Student: How does an antibody grip a surface where acidic side chains, which favor water, sit beside oily ones that avoid it? That is the problem at this site on a peptidoglycan binding-like domain-containing protein from Streptomyces.

The target is: MNPCDDYSAVATTAGTAWLPVCSGTDTSCELRRGHRSPGVLALQVSLNQCYGQGILEDGDFGPVTERALKRAQAAAGTTVDGVYGPYTRDAMLHAGTWGDERLRYDGPGGK

The starting antibody Fv is: VH: QVQLVQSGAEVKKPGASVKVSCKASGYTFTRSWIHWVRQAPGQGLEWMGYIYPGFGTTKYNEKFKGKATMTSDTSASTAYMELSSLRSDDTAVYYCARKTFSVNGLDYWGQGTTVTVSS VL: DIVMTQSPSTLSASVGDRVTITCKASQSIDDRLAWYQQKPGKAPKLLISDASTLQSGVPSRFSGSGSGTEFTLTISSLQPDDFATYFCQQLFTGPRTFGQGTKLEIK

Predicted complex (target, then binder):
């Protein structure tokens, strides 16, 4: 699966969310320990806004981001592996483009 | 040619506020961080915080929480830092600097803005 | 907060000398370290990112090495333009703290 090398404003039923993407707008991508990209930044923003993780938003997927993702995966009721992919995308809340919105992804390939 | 151009020097009395601007050009303003760094006279560099204009999100060095407010205007490609309740020990040169995703370092710096606080 | 400690605080050297400046972190920062040069009245200039990556336009006599807690900046043959103050900075976690600086003076 391709790394999420970017982010995009992605429409959901409840509003527009910042999601990690690859190849322009493809939300079927992954992020894991060692990745460094705008996609990682979008994930970190969602971890802070939606899951209160208080991590740096630096676009660098280090040990701190991995632990924060595991906590969010546990809270979202999905596999706790510290790897962001389509299952985690569907299970977690994402930061919206307006204010402090917290939005579930329900687009292509999701629930 | 990336460029960060800051507003001019300011002389203020204690208790006043000041807003320093940092106008960016030559790159996509919304897809890089702007960091703020201060240097008191004869002293080293002190990191104050950053803003990511694409999201409007900020992080502050705890020392400057409540003193500094970092904002941006994406339509003007300009970052701002406001310092409130100025004291004489806020006298320093204040820099803005760019951080990108690919470089662990601040690769371009503004020329600096001298803020002098005196009674 | 991660404390960055530079040594020496002041270094006197002659043109042509090989100069080494050390930066120590209070905990591991992997390779998330930058080196800057600052001349009086000027903004800092990024020399080295990611501990060892030379920035575009920086002379090849500058090099950086290290990982974890100990890092060095080396100038292989000192030139007149190199007399300045040098700072390290960590970009690993928390406040992006700087070292206290090393002033490189002509002997």
């Amino acid at each position: 699966m391709n790394p999420c090398d970017d982010y995009s404003a992605v429409a959901t039923t409840a509003g527009t969310a910042w999601l990690p993407v690859c190849s322009g707008t493809d939300t079927s991508c992954e992020l894991r320990r060692g990745h460094r990209s705008p996609g990682v930044l979008a994930l970190q923003v969602s971890l802070n806004q939606c899951y209160g993780q208080g991590i740096l938003e630096d676009g660098d997927f280090g040990p701190v981001t991995e632990r924060a993702l595991k906590r969010a995966q546990a809270a979202a009721g999905t596999t706790v592996d510290g790897v962001y992919g389509p299952y985690t995308r569907d299970a977690m809340l994402h930061a919206g483009t307006w204010g402090d919105e917290r939005l579930r992804y329900d687009g292509p390939g999701g629930k | 040619q990336v460029q960060l151009v800051q507003s001019g020097a300011e002389v203020k009395k204690p208790g006043a506020s000041v807003k320093v601007s940092c106008k960016a050009s030559g790159y996509t303003f919304t897809r890089s961080w702007i960091h703020w760094v201060r240097q008191a006279p004869g002293q080293g560099l002190e990191w104050m915080g950053y803003i990511y204009p694409g999201f409007g999100t900020t992080k502050y060095n705890e020392k400057f929480k409540g003193k500094a407010t970092m904002t941006s205007d994406t339509s003007a490609s300009t970052a701002y830092m406001e310092l409130s309740s100025l004291r004489s020990d806020d006298t320093a040169v204040y820099y803005c600097a760019r951080k990108t995703f690919s470089v662990n370092g601040l690769d371009y710096w503004g020329q600096g803005t001298t803020v002098t606080v005196s009674s | 907060d991660i404390v960055m400690t530079q040594s020496p605080s002041t270094l006197s050297a002659s043109v042509g000398d090989r100069v080494t400046i050390t930066c120590k972190a209070s905990q591991s920062i992997d390779d998330r370290l930058a080196w800057y040069q600052q001349k009086p009245g000027k903004a800092p200039k990024l020399l080295i990112s990611d501990a060892s990556t030379l920035q575009s336009g920086v002379p090849s006599r500058f090099s950086g090495s290290g990982s974890g807690t100990e890092f060095t900046l080396t100038i292989s043959s000192l030139q007149p333009d190199d007399f300045a103050t040098y700072f390290c900075q960590q970009l690993f976690t928390g406040p992006r703290t700087f070292g206290q600086g090393t002033k490189l003076e002509i002997k």

Tutor: The structures and binding effects here are all computed, and would need experiments to confirm them. Numbering runs sequentially along each chain, with HC and LC marking the antibody's heavy and light chains.

Student: What does LC T93I do in the first trial?

Tutor: Predicted affinity increases greatly. In CDR-L3, threonine only grazes target L56, whereas isoleucine rests against target V64, probably a better match for that nonpolar side chain. HC Y50 and HC K59 also gain contacts with target E57. This becomes the template, the best design so far, on which further swaps are made.

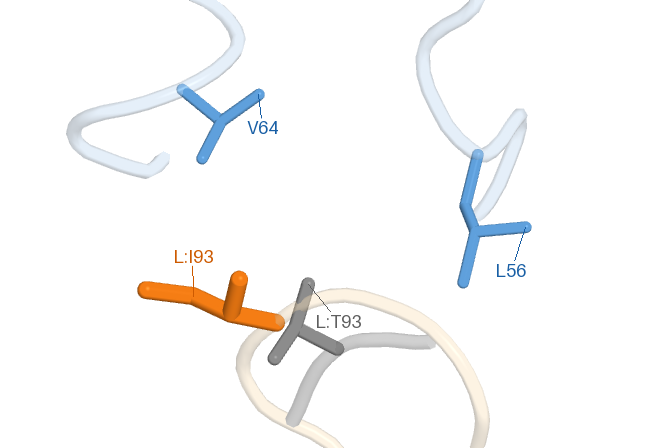
LC T93I beside target L56 and V64, with the old side chain gray, the new one orange and target residues blue. In every panel, a dashed line is a polar contact in that particular model; the description keeps to bonds found in a majority of the models.

Student: What about HC W33P, Y52F and F55S?

Tutor: Predicted binding is far weaker, so the template stays. All three original rings touch target L41, while HC W33 hydrogen-bonds to the target E57 backbone and HC Y52 to target Y7. The variant cannot be placed reliably, so loss of that aromatic cluster is only a plausible explanation.

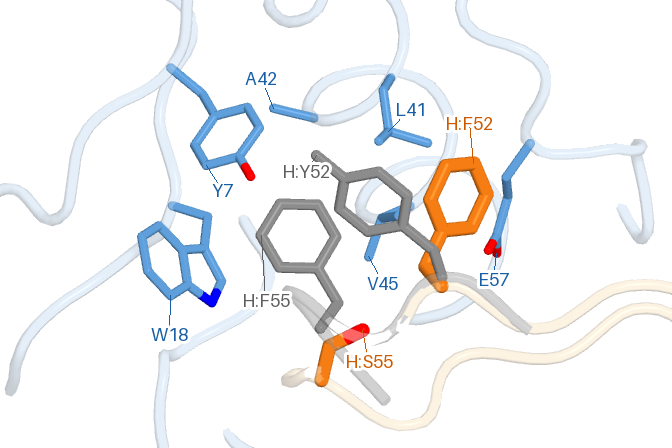
HC F55S and Y52F, overlaid on the template's pose, near target Y7, W18 and L41.

Student: And LC F92Y with R96L?

Tutor: The pair outperforms the template in silico and is carried forward. LC 96 gives up a salt bridge to target D58 but keeps touching target L56, a natural partner for leucine. LC 92 loosens its contact with target P63, and polar contacts rearrange around target E57. Neither swap can take sole credit.

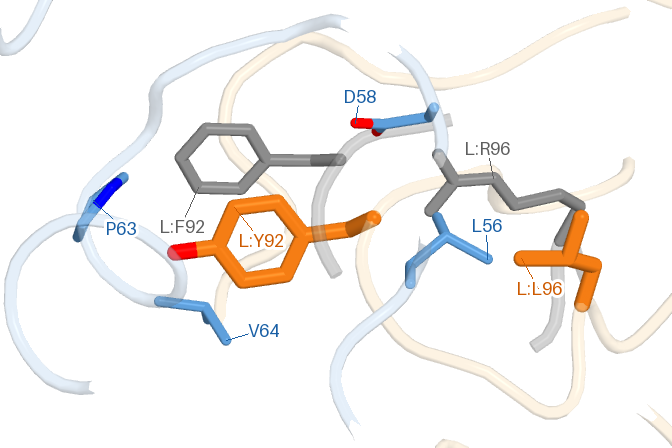
LC R96L and F92Y with target L56, D58, P63 and V64.

Student: How do HC F55P, HC T57S and LC R32E fare?

Tutor: They are expected to reduce affinity sharply and are dropped. HC F55 spans target Y7, W18, L41, A42 and V45, but proline reaches only the tryptophan. At LC 32, salt bridges to target D58 and D60 give way to acid facing acid. Both changes may outweigh the serine's new hydrogen bond to target E57.

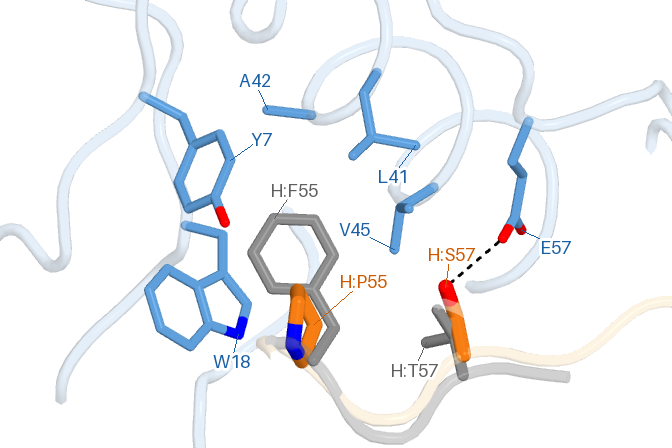
HC F55P and T57S with target Y7, W18, L41 and E57.

Student: What happens with HC T30V?

Tutor: Predicted affinity is essentially unchanged, and the template stays. Either side chain only brushes target Y7, so there seems little to gain or lose.

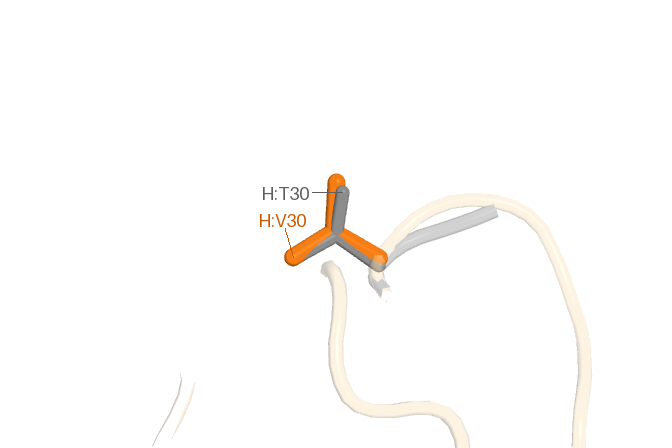
HC T30V, with no target residue near enough to be drawn.

Student: What about HC F55L, HC K59Y and LC L96I?

Tutor: Predicted binding is stronger, and all three enter the template. Tyrosine at HC 59 keeps the hydrogen bond to the target G54 backbone and lies along target G54, I55 and L56, so its broad ring may cover this loop better. HC L55 still meets target Y7, W18 and L41, and LC I96 still meets target L56. HC T57 also gains contact with target V45 and a hydrogen bond to target E57.

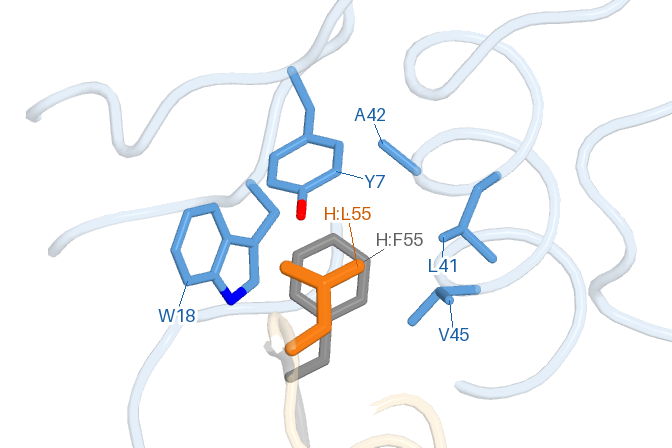
HC F55L among target Y7, W18, L41, A42 and V45.

Student: And the trial of LC D30F?

Tutor: It performs about the same in silico and is not kept. The ring settles against target P63, but HC T57 loses its hold on target E57, perhaps cancelling any benefit.

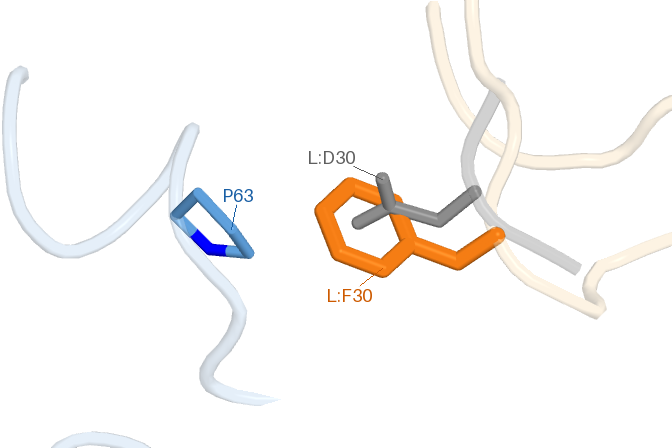
LC D30F beside target P63.

Student: What does HC G54L do?

Tutor: Predicted binding holds level, so glycine stays. Leucine adds packing against target Y7, but HC Y52 and L55 already touch that ring, which may leave little to gain.

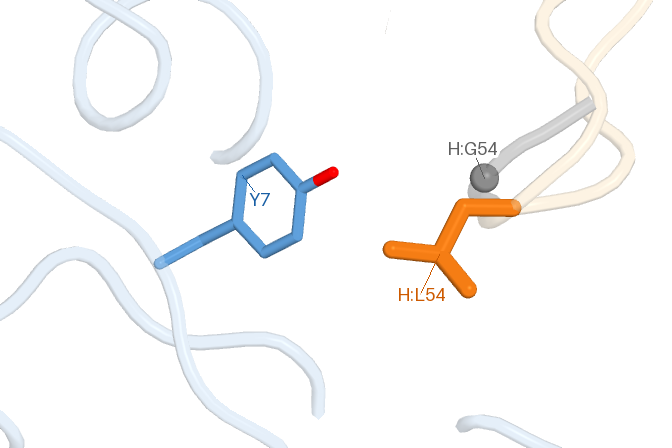
HC G54L beside target Y7.

Student: How about LC I93M?

Tutor: It is about as likely to bind, by the model, and the template keeps isoleucine. Methionine loses the packing with target V64 and only skims target L56. That contact alone therefore does not explain the earlier gain over threonine.

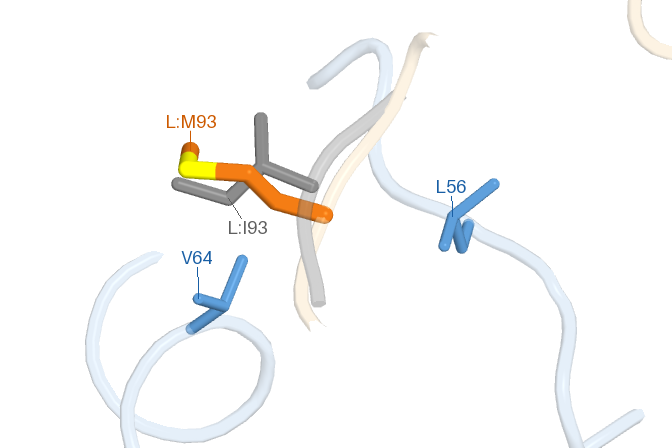
LC I93M with target L56 and V64.

Student: And LC R32Q?

Tutor: Predicted affinity hardly moves, and arginine stays. Glutamine gives up the salt bridge to target D60 but also removes a positive charge near target R36. The lost attraction and the relieved repulsion may roughly balance.

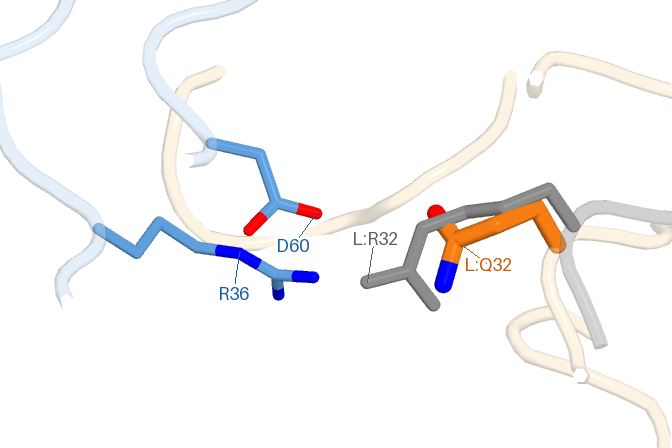
LC R32Q with target R36 and D60.

Student: What comes of LC L91Y with Y92L?

Tutor: The pair roughly matches the template in silico and is not adopted. LC 91 stays at the fringe of target L56 and D58, while leucine at LC 92 touches target P63 as well as V64. HC K99 gains a hydrogen bond to the target D58 backbone, yet these extra contacts bring no clear benefit.

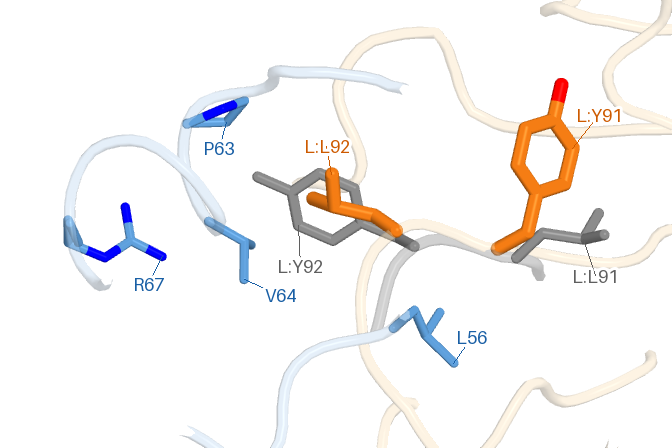
LC Y92L and L91Y with target L56, P63, V64 and R67.

Student: What about HC Y50E and T58V?

Tutor: Predicted affinity decreases, so both are dropped. HC Y50 lies against target E57 and hydrogen-bonds to both its backbone and its side chain. Glutamate loses that grip and puts an acid near an acid, a likely cost. HC 58 has little contact before or after, though its effect is not isolated.

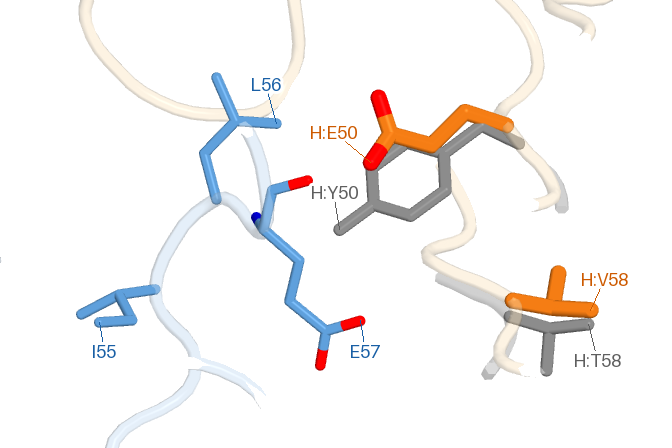
HC Y50E and T58V with target I55, L56 and E57.

Student: How do HC L55F and Y59L compare with the template?

Tutor: Predicted binding is similar, and the template stands. Phenylalanine regains target A42 and V45. Leucine at HC 59 keeps target L56 but loses target G54 and I55, and HC T57 loses its contacts too. Gains on one patch may offset losses on the other.

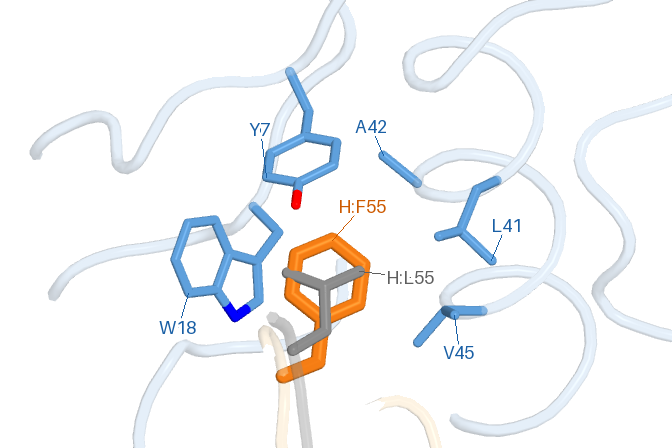
HC L55F among target Y7, W18, L41, A42 and V45.

Student: And HC R31F, HC W33V and LC Y92M?

Tutor: This variant underperforms in silico and is set aside. HC 31 loses its salt bridge to target D6. Valine at HC 33 scarcely reaches target L41, whereas tryptophan spans target L41, E57 and D58 and donates a hydrogen bond to the backbone. LC M92 still touches target V64, so the HC swaps are the likelier causes.

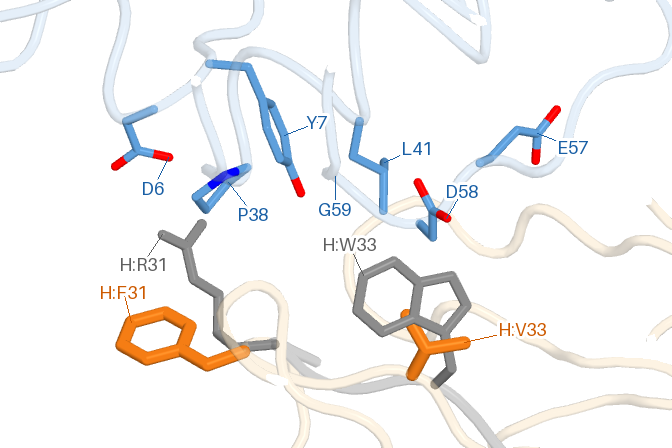
HC W33V and R31F with target D6, P38, L41, E57 and D58.

Student: What does HC Y50I do alone?

Tutor: It is expected to reduce affinity, so tyrosine stays. Isoleucine only grazes target L56 and E57, and its side chain cannot hydrogen-bond. This single swap suggests that being hydrophobic is not enough here, and that tyrosine's reach and hydroxyl matter.

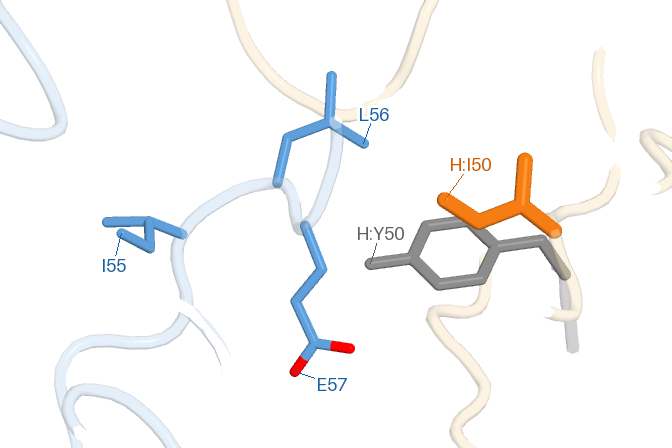
HC Y50I with target I55, L56 and E57.

Student: What about HC W33E, HC Y59K and LC R32D?

Tutor: That design is far less likely to bind, by the model, and is discarded. Glutamate at HC 33 loses tryptophan's packing and sits near target E57 and D58, while LC D32 faces target D60 with a like charge. Repulsion probably compounds the lost packing. HC K59 retains the hydrogen bond to the target G54 backbone, so it looks the mildest change.

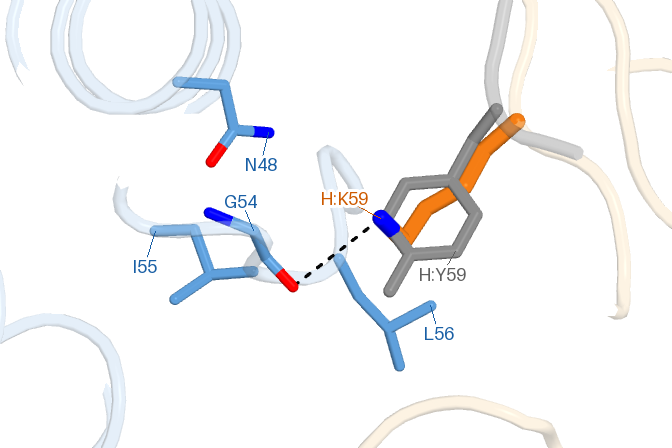
HC Y59K with target N48, G54, I55 and L56.

Student: And HC Y50N, G54L and L55V?

Tutor: Predicted affinity decreases steeply, leaving the template as it is. Asparagine at HC 50 loses the hold on target E57, and the shorter valine at HC 55 no longer reaches target L41. Since HC G54L is neutral alone, those losses are the likelier explanation.

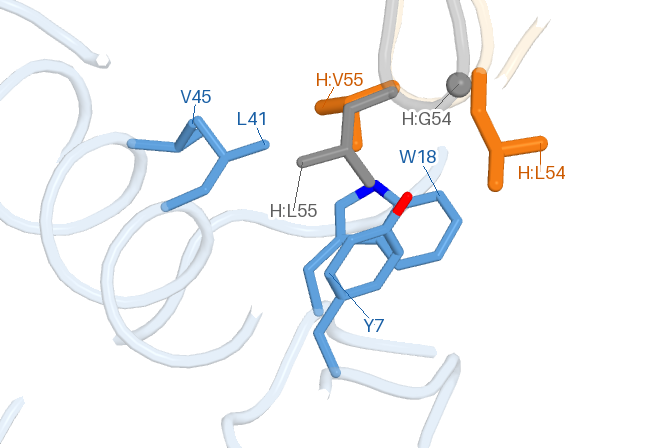
HC L55V and G54L with target Y7, W18, L41 and V45.

Student: How does the trial of HC W33K and T57Q turn out?

Tutor: Predicted binding is much weaker, and neither swap is kept. In the template, both positions touch and hydrogen-bond to target E57. The variant has no dependable modelled pose, so its contacts cannot explain the result, but a positive charge is evidently no guarantee of success near this acidic loop.

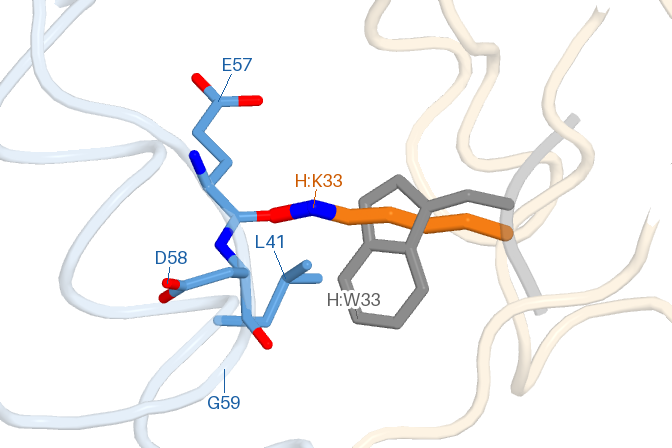
HC W33K with target L41, E57, D58 and G59.

Student: Which design comes out best overall?

Tutor: The template carrying HC F55L and K59Y with LC F92Y, T93I and R96I. Its predicted binding is far stronger than the starting antibody's, and its interface is modelled with confidence.

Its sequence is: VH: QVQLVQSGAEVKKPGASVKVSCKASGYTFTRSWIHWVRQAPGQGLEWMGYIYPGLGTTYYNEKFKGKATMTSDTSASTAYMELSSLRSDDTAVYYCARKTFSVNGLDYWGQGTTVTVSS VL: DIVMTQSPSTLSASVGDRVTITCKASQSIDDRLAWYQQKPGKAPKLLISDASTLQSGVPSRFSGSGSGTEFTLTISSLQPDDFATYFCQQLYIGPITFGQGTKLEIK

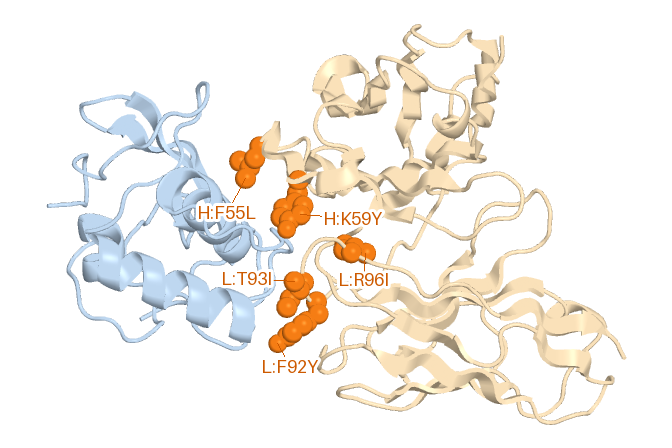
The whole final complex, with the target pale blue, the binder pale orange and side chains that differ from the start as orange spheres.

Student: So what does this target want from a binder?

Tutor: The predictions favor aromatic side chains that both pack and hydrogen-bond: HC W33 and Y50 at target E57, HC Y52 at target Y7, and HC Y59 along target G54 to L56. HC 55 suits leucine or phenylalanine, long enough to reach target L41. HC R31 pairs with target D6, and HC F101 covers target P38 and L41, though neither is tested alone. On the LC, the predictions favor isoleucine or methionine at 93 and an aliphatic residue at 96 against target L56, while 32 accepts arginine or glutamine.

They disfavor designs that replace HC W33 or Y50, shrink HC 55 below leucine, or bring acids toward target E57, D58 and D60, although much of that evidence comes from combined swaps. Extra hydrophobic contact at the rim, as at LC 30 or HC 54, brings no clear predicted gain.